The surface this binder covers is mostly helical, a stretch of aromatic and aliphatic side chains interspersed with charged ones, many of them acidic. It belongs to an HTH marR-type domain-containing protein from Lactobacillales.

Target sequence: MNPKNAPYGWLVKRIAHRLEQNMNNFLKPYNITIMQSWVLLYLKDTKECCTYKELEKEFEVSQPTMAGIISRLEQKELVTKVQDDKDKRVKKVRISDKGLDLIVLVCDHLQESEDDIIRGFSDKDQETFHSLLERAYYNVVERGDEND

The starting design is a helical minibinder of 94 residues: MSKKFAELPPEEKREVREKQEKGIKQYRKVLRRLVKEARRRGLTGDDDIFMLLFEIVEEEKREHPEEMTEEVERFVMWLFWLFWGFVVELIRRG

Co-folded model of the target and the binder:
Amino acid sequence: MNPKNAPYGWLVKRIAHRLEQNMNNFLKPYNITIMQSWVLLYLKDTKECCTYKELEKEFEVSQPTMAGIISRLEQKELVTKVQDDKDKRVKKVRISDKGLDLIVLVCDHLQESEDDIIRGFSDKDQETFHSLLERAYYNVVERGDEND
Amino acid sequence: MSKKFAELPPEEKREVREKQEKGIKQYRKVLRRLVKEARRRGLTGDDDIFMLLFEIVEEEKREHPEEMTEEVERFVMWLFWLFWGFVVELIRRG
Repeated sequence: MNPKNAPYGWLVKRIAHRLEQNMNNFLKPYNITIMQSWVLLYLKDTKECCTYKELEKEFEVSQPTMAGIISRLEQKELVTKVQDDKDKRVKKVRISDKGLDLIVLVCDHLQESEDDIIRGFSDKDQETFHSLLERAYYNVVERGDEND
Repeated sequence: MSKKFAELPPEEKREVREKQEKGIKQYRKVLRRLVKEARRRGLTGDDDIFMLLFEIVEEEKREHPEEMTEEVERFVMWLFWLFWGFVVELIRRG
């Protein structure tokens, strides 16, 4: 199909699919899941060791689930397990330097994805594009509400 | 923003990290508000949750413009894009 003749919905669907595909391709060499990325992001923000219990509460997952996530991250050297000096039953984890570097790359990729969409647009075209996309979104949402 | 963080001059690395720290902090603040309010309202639909996210972000921009700048907002919204499936699932568990 020639893009000039494509229906509006087709173009929207293809752009969204490509953004998702580009993110998946970006993450593939690092072999991490989106959930693992979220845990890394959280650990980066705290900068301190977190207990497994704190992570279980924050992510609302079971102890075995969080332990599994942390073990996979450790296997990839993205986090380091830490034992509490005072209570060996308290399990802690910290983001590694490799994990910090990876999260920076993920964040950079997210910002570049936004810039890629509008590459070569003038400031006026960027503003118009955003406004028209926003109007289209509300049109679609409003129709759905009316059909209910 | 440069693709190779490790190759940036020290001042540029520090600036990148500062912006990311602010954006991640704002993302967490907005996320906690979103989960709490969505659960309080009983929202379970994807579009309803997204509209609430927009409402919360607009409020943060009005109330804390020095913290929620346009650049920070753009980054925060990309974090929500990345984690959206888990955000919705987290809300639905409540």

All structures and binding outcomes here come from computation, not from experiment. Each round makes replacements in the binder and compares the result with the current lead, initially the starting design.

Should Y to L at position 27, with F to Y at position 86, make binding worse? Yes, it is predicted to be worse, so the starting design stays. Binder residue 27, in helix 2, shifts from target L41 to W38. In helix 4, Y86 keeps target M35 and W38 but loses I34, while binder W78 loses its hydrogen bond to target E114. This round cannot separate the two replacements.

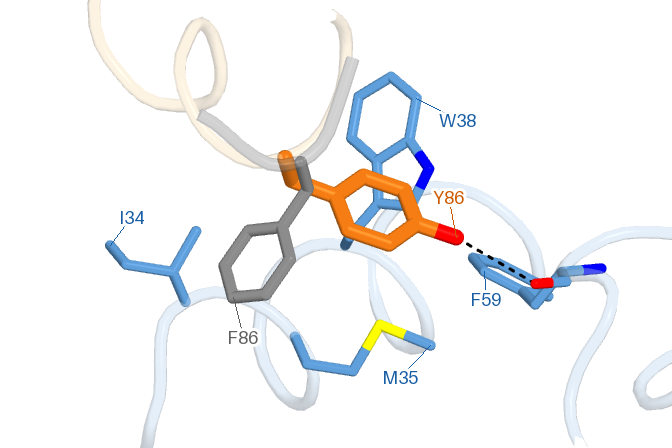
F to Y at position 86 beside target I34, M35, W38 and F59, with the old side chain gray, the new one orange and target residues blue. These views use one predicted model apiece and draw its polar contacts as dashes; some don't hold up in repeat predictions, and the text doesn't count them.

Does Y to R at position 27, with F to N at position 83, help or harm? It harms predicted binding, and the pair is dropped. Both original rings rest against target L41, and F83 also meets target I34, S37 and W38. The variant cannot be placed reliably, but polar side chains plausibly suit this largely greasy patch poorly.

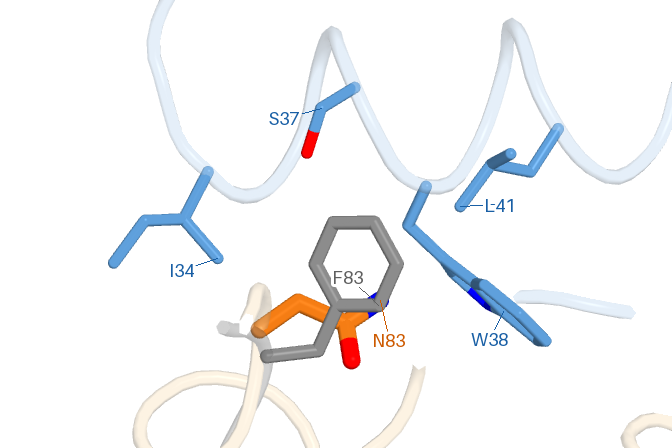
F to N at position 83, with target I34, S37, W38 and L41.

Is K to R at position 25, with R to H at position 39, bad news? Yes, modelled binding suffers, and neither is kept. Binder residue 25 loses a faint contact with target D45. Further along helix 2, R39's salt bridge to target E60 dwindles to a graze with the shorter, mostly neutral histidine, which may be the greater cost.

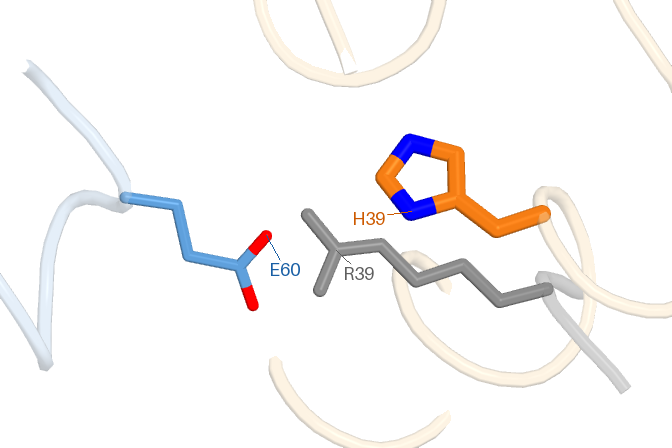
R to H at position 39, near target E60.

How does the variant with K to R at position 3 bind? About as well as the current lead, by prediction, so the lead stands. This helix 1 lysine only brushes target D108 and E112, and arginine brushes just E112. A new hydrogen bond from binder D47 to target Y137 brings no evident gain.

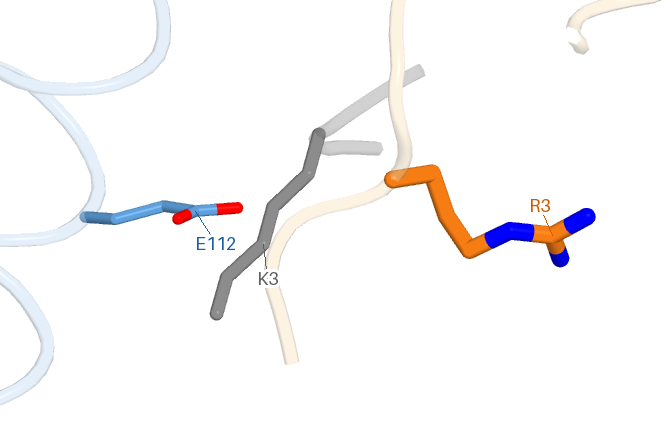
K to R at position 3, near target E112.

Does W to R at position 78 improve binding? Yes, predicted binding improves, and this becomes the current lead. In helix 4, tryptophan lies against target L19, L110, S113 and E114, hydrogen bonding to E114. Arginine lies along target L110, Q111 and E114, where its charge may suit the acidic surroundings. Elsewhere, binder F5 gains target D101 and L105 and binder R17 gains target L100, although binder E21 loses its salt bridge to target K44.

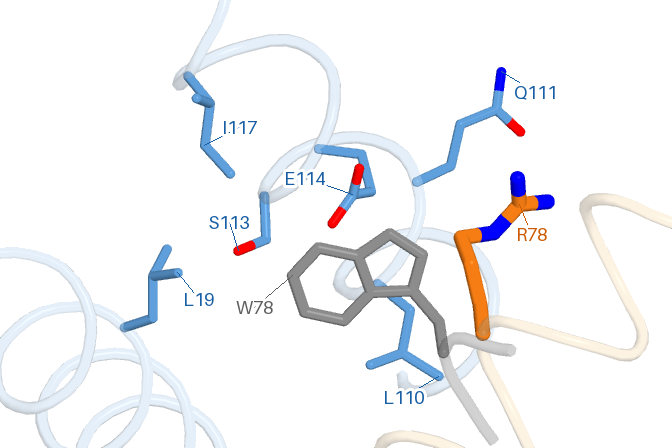
W to R at position 78, among target L19, L110, Q111, S113 and E114.

Should M to G at position 1 weaken binding? No, it is expected to stay about the same, and the lead is unchanged. Neither residue makes lasting target contact from this terminal loop. Binder F83 loses target L41 without apparent cost.

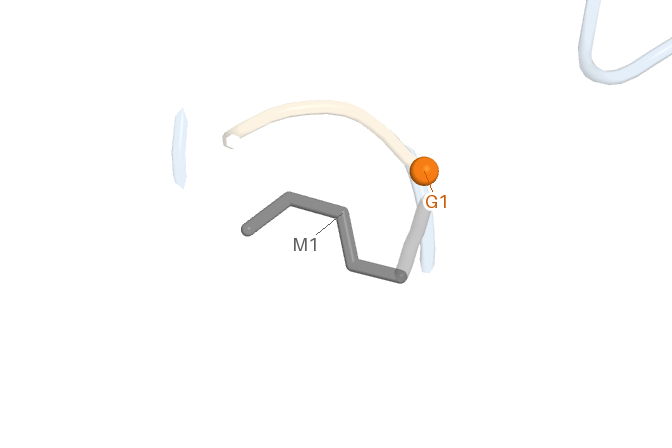
M to G at position 1, with the old binder laid onto the new pose and no target residue close enough to draw.

Is E to Y at position 21, with L to Q at position 82, a help or a harm? A large harm, by prediction, so both are discarded. Binder Y21 settles against target D45, which glutamate only grazed. Binder L82 sits among target M23, I34 and L110, and glutamine loses I34. Binder R78 gains a salt bridge to target D115 but loses L110, and binder R17 leaves target L100 and V104. A polar amide in a hydrophobic cluster is a likely culprit, though it is not tested alone.

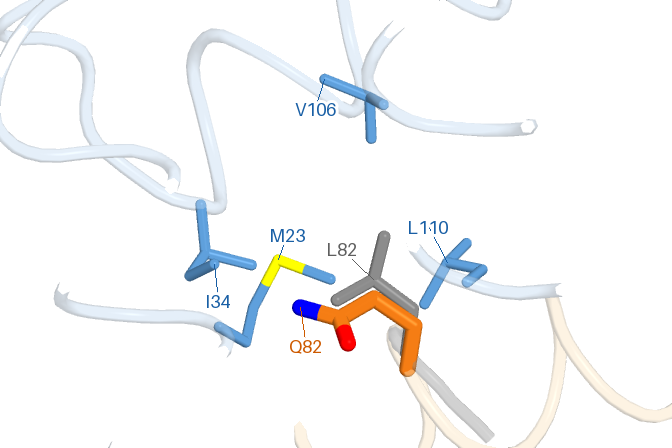
L to Q at position 82, among target M23, I34, V106 and L110.

Is F to Y at position 86 bad news on its own? No, the computed effect is neutral, and the lead keeps phenylalanine. Both rings contact target I34, M35 and W38, though binder R17 loses target L100. This suggests that losing Y27 mattered more in the first round, although that was on a different lead.

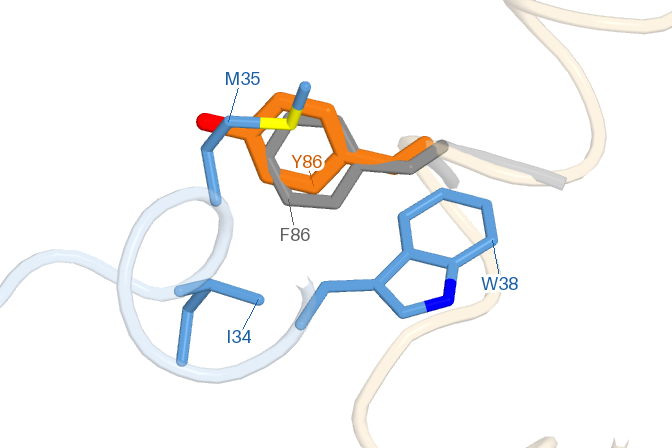
F to Y at position 86, against target I34, M35 and W38.

How does binding compare after S to V at position 2 and I to M at position 24? It is predicted to be far weaker, so the lead holds. Binder residue 2 loses a slight touch on target L105, while M24 keeps isoleucine's partners, target L41, K44 and D45. These local contacts do not explain so large a drop. Elsewhere, binder E21 gains a salt bridge to target K47, but binder R17 loses target L100 and V104 and binder V87 loses target W38, perhaps reflecting a shifted fit.

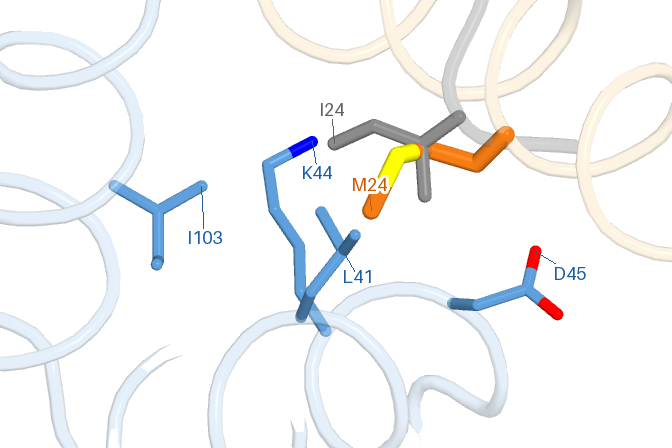
I to M at position 24, with target L41, K44, D45 and I103.

Does binding improve with F to Y at position 5 and F to H at position 86? Yes, modelled binding improves, and both enter the current lead. In helix 1, Y5 keeps target D101, V104 and L105 and adds a hydrogen bond to D101, as its hydroxyl allows. Binder H86 retains target I34, M35 and W38. Binder R17 gains a salt bridge to target D97 and binder Y27 a hydrogen bond to target W38, while binder F83 loses target L41. The added polar contacts may explain the gain, but the credit belongs to the pair.

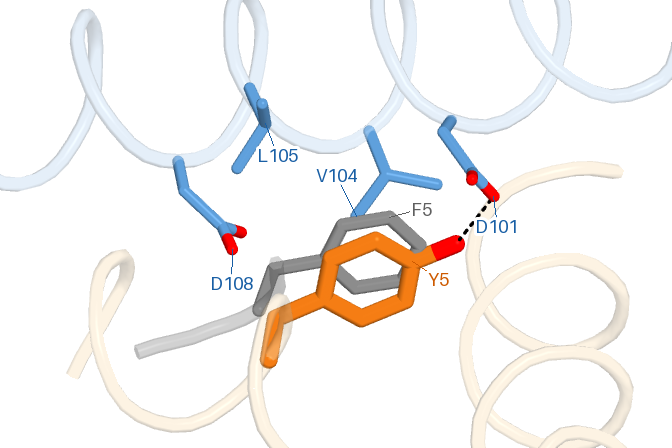
F to Y at position 5, beside target D101, V104, L105 and D108.

Should the variant with L to P at position 90 bind worse? Yes, it is predicted to, and leucine stays. Leucine rests on target E60, which proline hardly reaches. Binder D47 gains target V141, but binder R17 loses target V104, and binder Y27 and R93 lose hydrogen bonds to target W38 and the F59 backbone, respectively. Proline lacks a backbone hydrogen bond donor and probably distorts the end of helix 4.

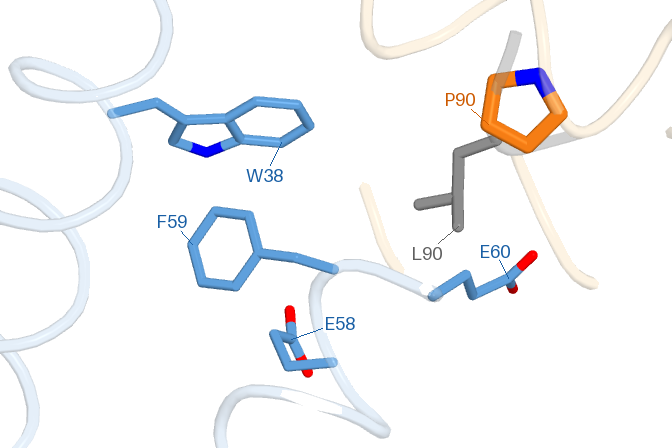
L to P at position 90, near target W38, E58, F59 and E60.

Does K to T at position 13, with R to M at position 78, help or hurt? It hurts computed binding, and neither is carried forward. Threonine gives up K13's salt bridge from helix 2 to target D101, and binder R17 loses its bridge to target D97. Methionine keeps target L110, Q111 and E114 but is uncharged. Losing either positive charge near these acidic residues could be responsible.

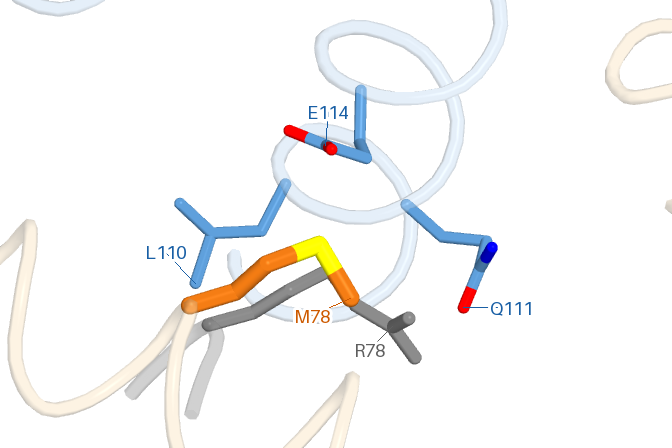
R to M at position 78, against target L110, Q111 and E114.

Is Y to H at position 5, with F to L at position 83, bad news? Yes, predicted binding suffers greatly, and the pair is rejected. Binder Y5 contacts target D101, V104 and L105, and binder F83 covers target I34, S37 and W38. The smaller side chains may fill these sites poorly, but no dependable bound arrangement emerges to show it.

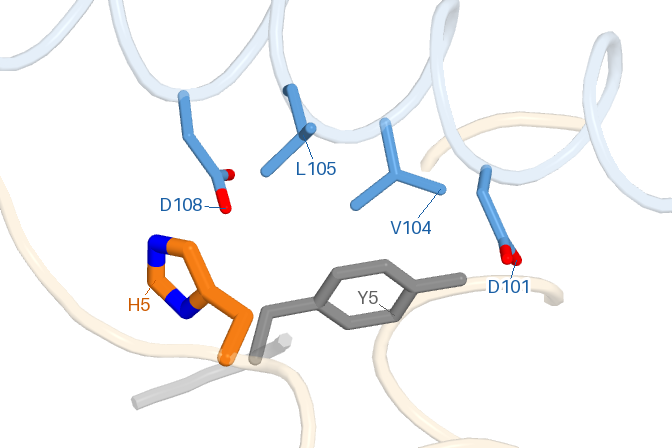
Y to H at position 5, with the variant laid onto the earlier design's pose beside target D101, V104, L105 and D108.

How does the variant with R to Q at position 28 and R to F at position 78 bind? More weakly than the current lead, by prediction, so it is set aside. In helix 2, Q28 still touches target Y42 and D45 but loses the salt bridge to D45. Binder F78 keeps target L110, Q111 and E114 without arginine's charge. Binder R17 also loses its hold on target K44 and V104. Either replacement could contribute.

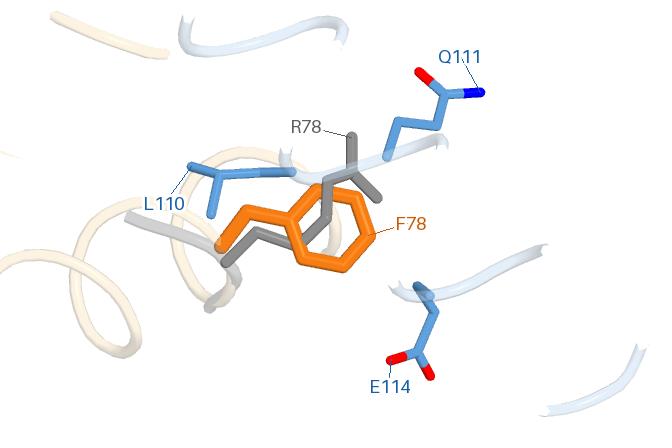
R to F at position 78, against target L110, Q111 and E114.

Does E to D at position 21, with R to F at position 28, improve binding? Yes, predicted binding improves, and both join the current lead. Binder D21 preserves the salt bridge to target K47. Binder F28 gives up the bridge to target D45 but still lies against Y42 and D45 and now reaches L41. Binder F83 also regains target L41, while binder M51 loses target Y137. Hydrophobic packing may outweigh the lost bridge, though neither replacement is tested alone.

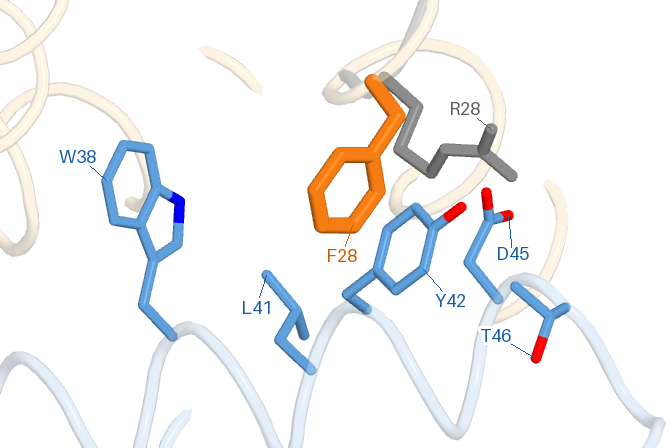
R to F at position 28, among target W38, L41, Y42, D45 and T46.

This variant ranks best overall and is predicted to bind far better than the start, from which it differs by carrying Y5, D21, F28, R78 and H86.

Final sequence: MSKKYAELPPEEKREVREKQDKGIKQYFKVLRRLVKEARRRGLTGDDDIFMLLFEIVEEEKREHPEEMTEEVERFVMRLFWLFWGHVVELIRRG

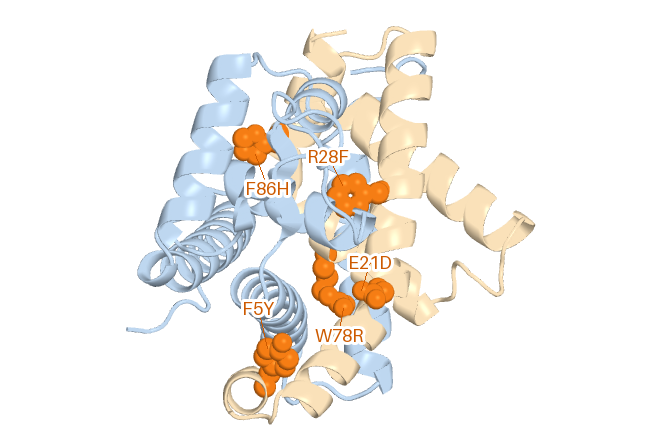
The whole final complex, with the target pale blue, the binder pale orange and side chains that differ from the start as orange spheres.

The predictions favor a largely hydrophobic center built from binder helices 2 and 4. Binder I24 and the aromatic Y27, F28 and F83 gather around target L41 and W38, while binder L82 meets target M23, I34 and L110. Position 86 accepts several rings: phenylalanine, tyrosine or histidine.

Around that center, they favor polar partners for the target's charges. Arginine at position 78, near target E114, is the only predicted gain shown in isolation. The best design also sets binder Y5, K13 and R17 against target D101, binder R39 against target E60, and an acidic residue at position 21 against target K47.

They argue against proline at position 90. Less certainly, because the replacements come in pairs, they also disfavor polar side chains at positions 82 and 83, smaller ones at 5 and 83, methionine at 24, losing the ring at 27, and removing the positive charges at 13, 39 and 78.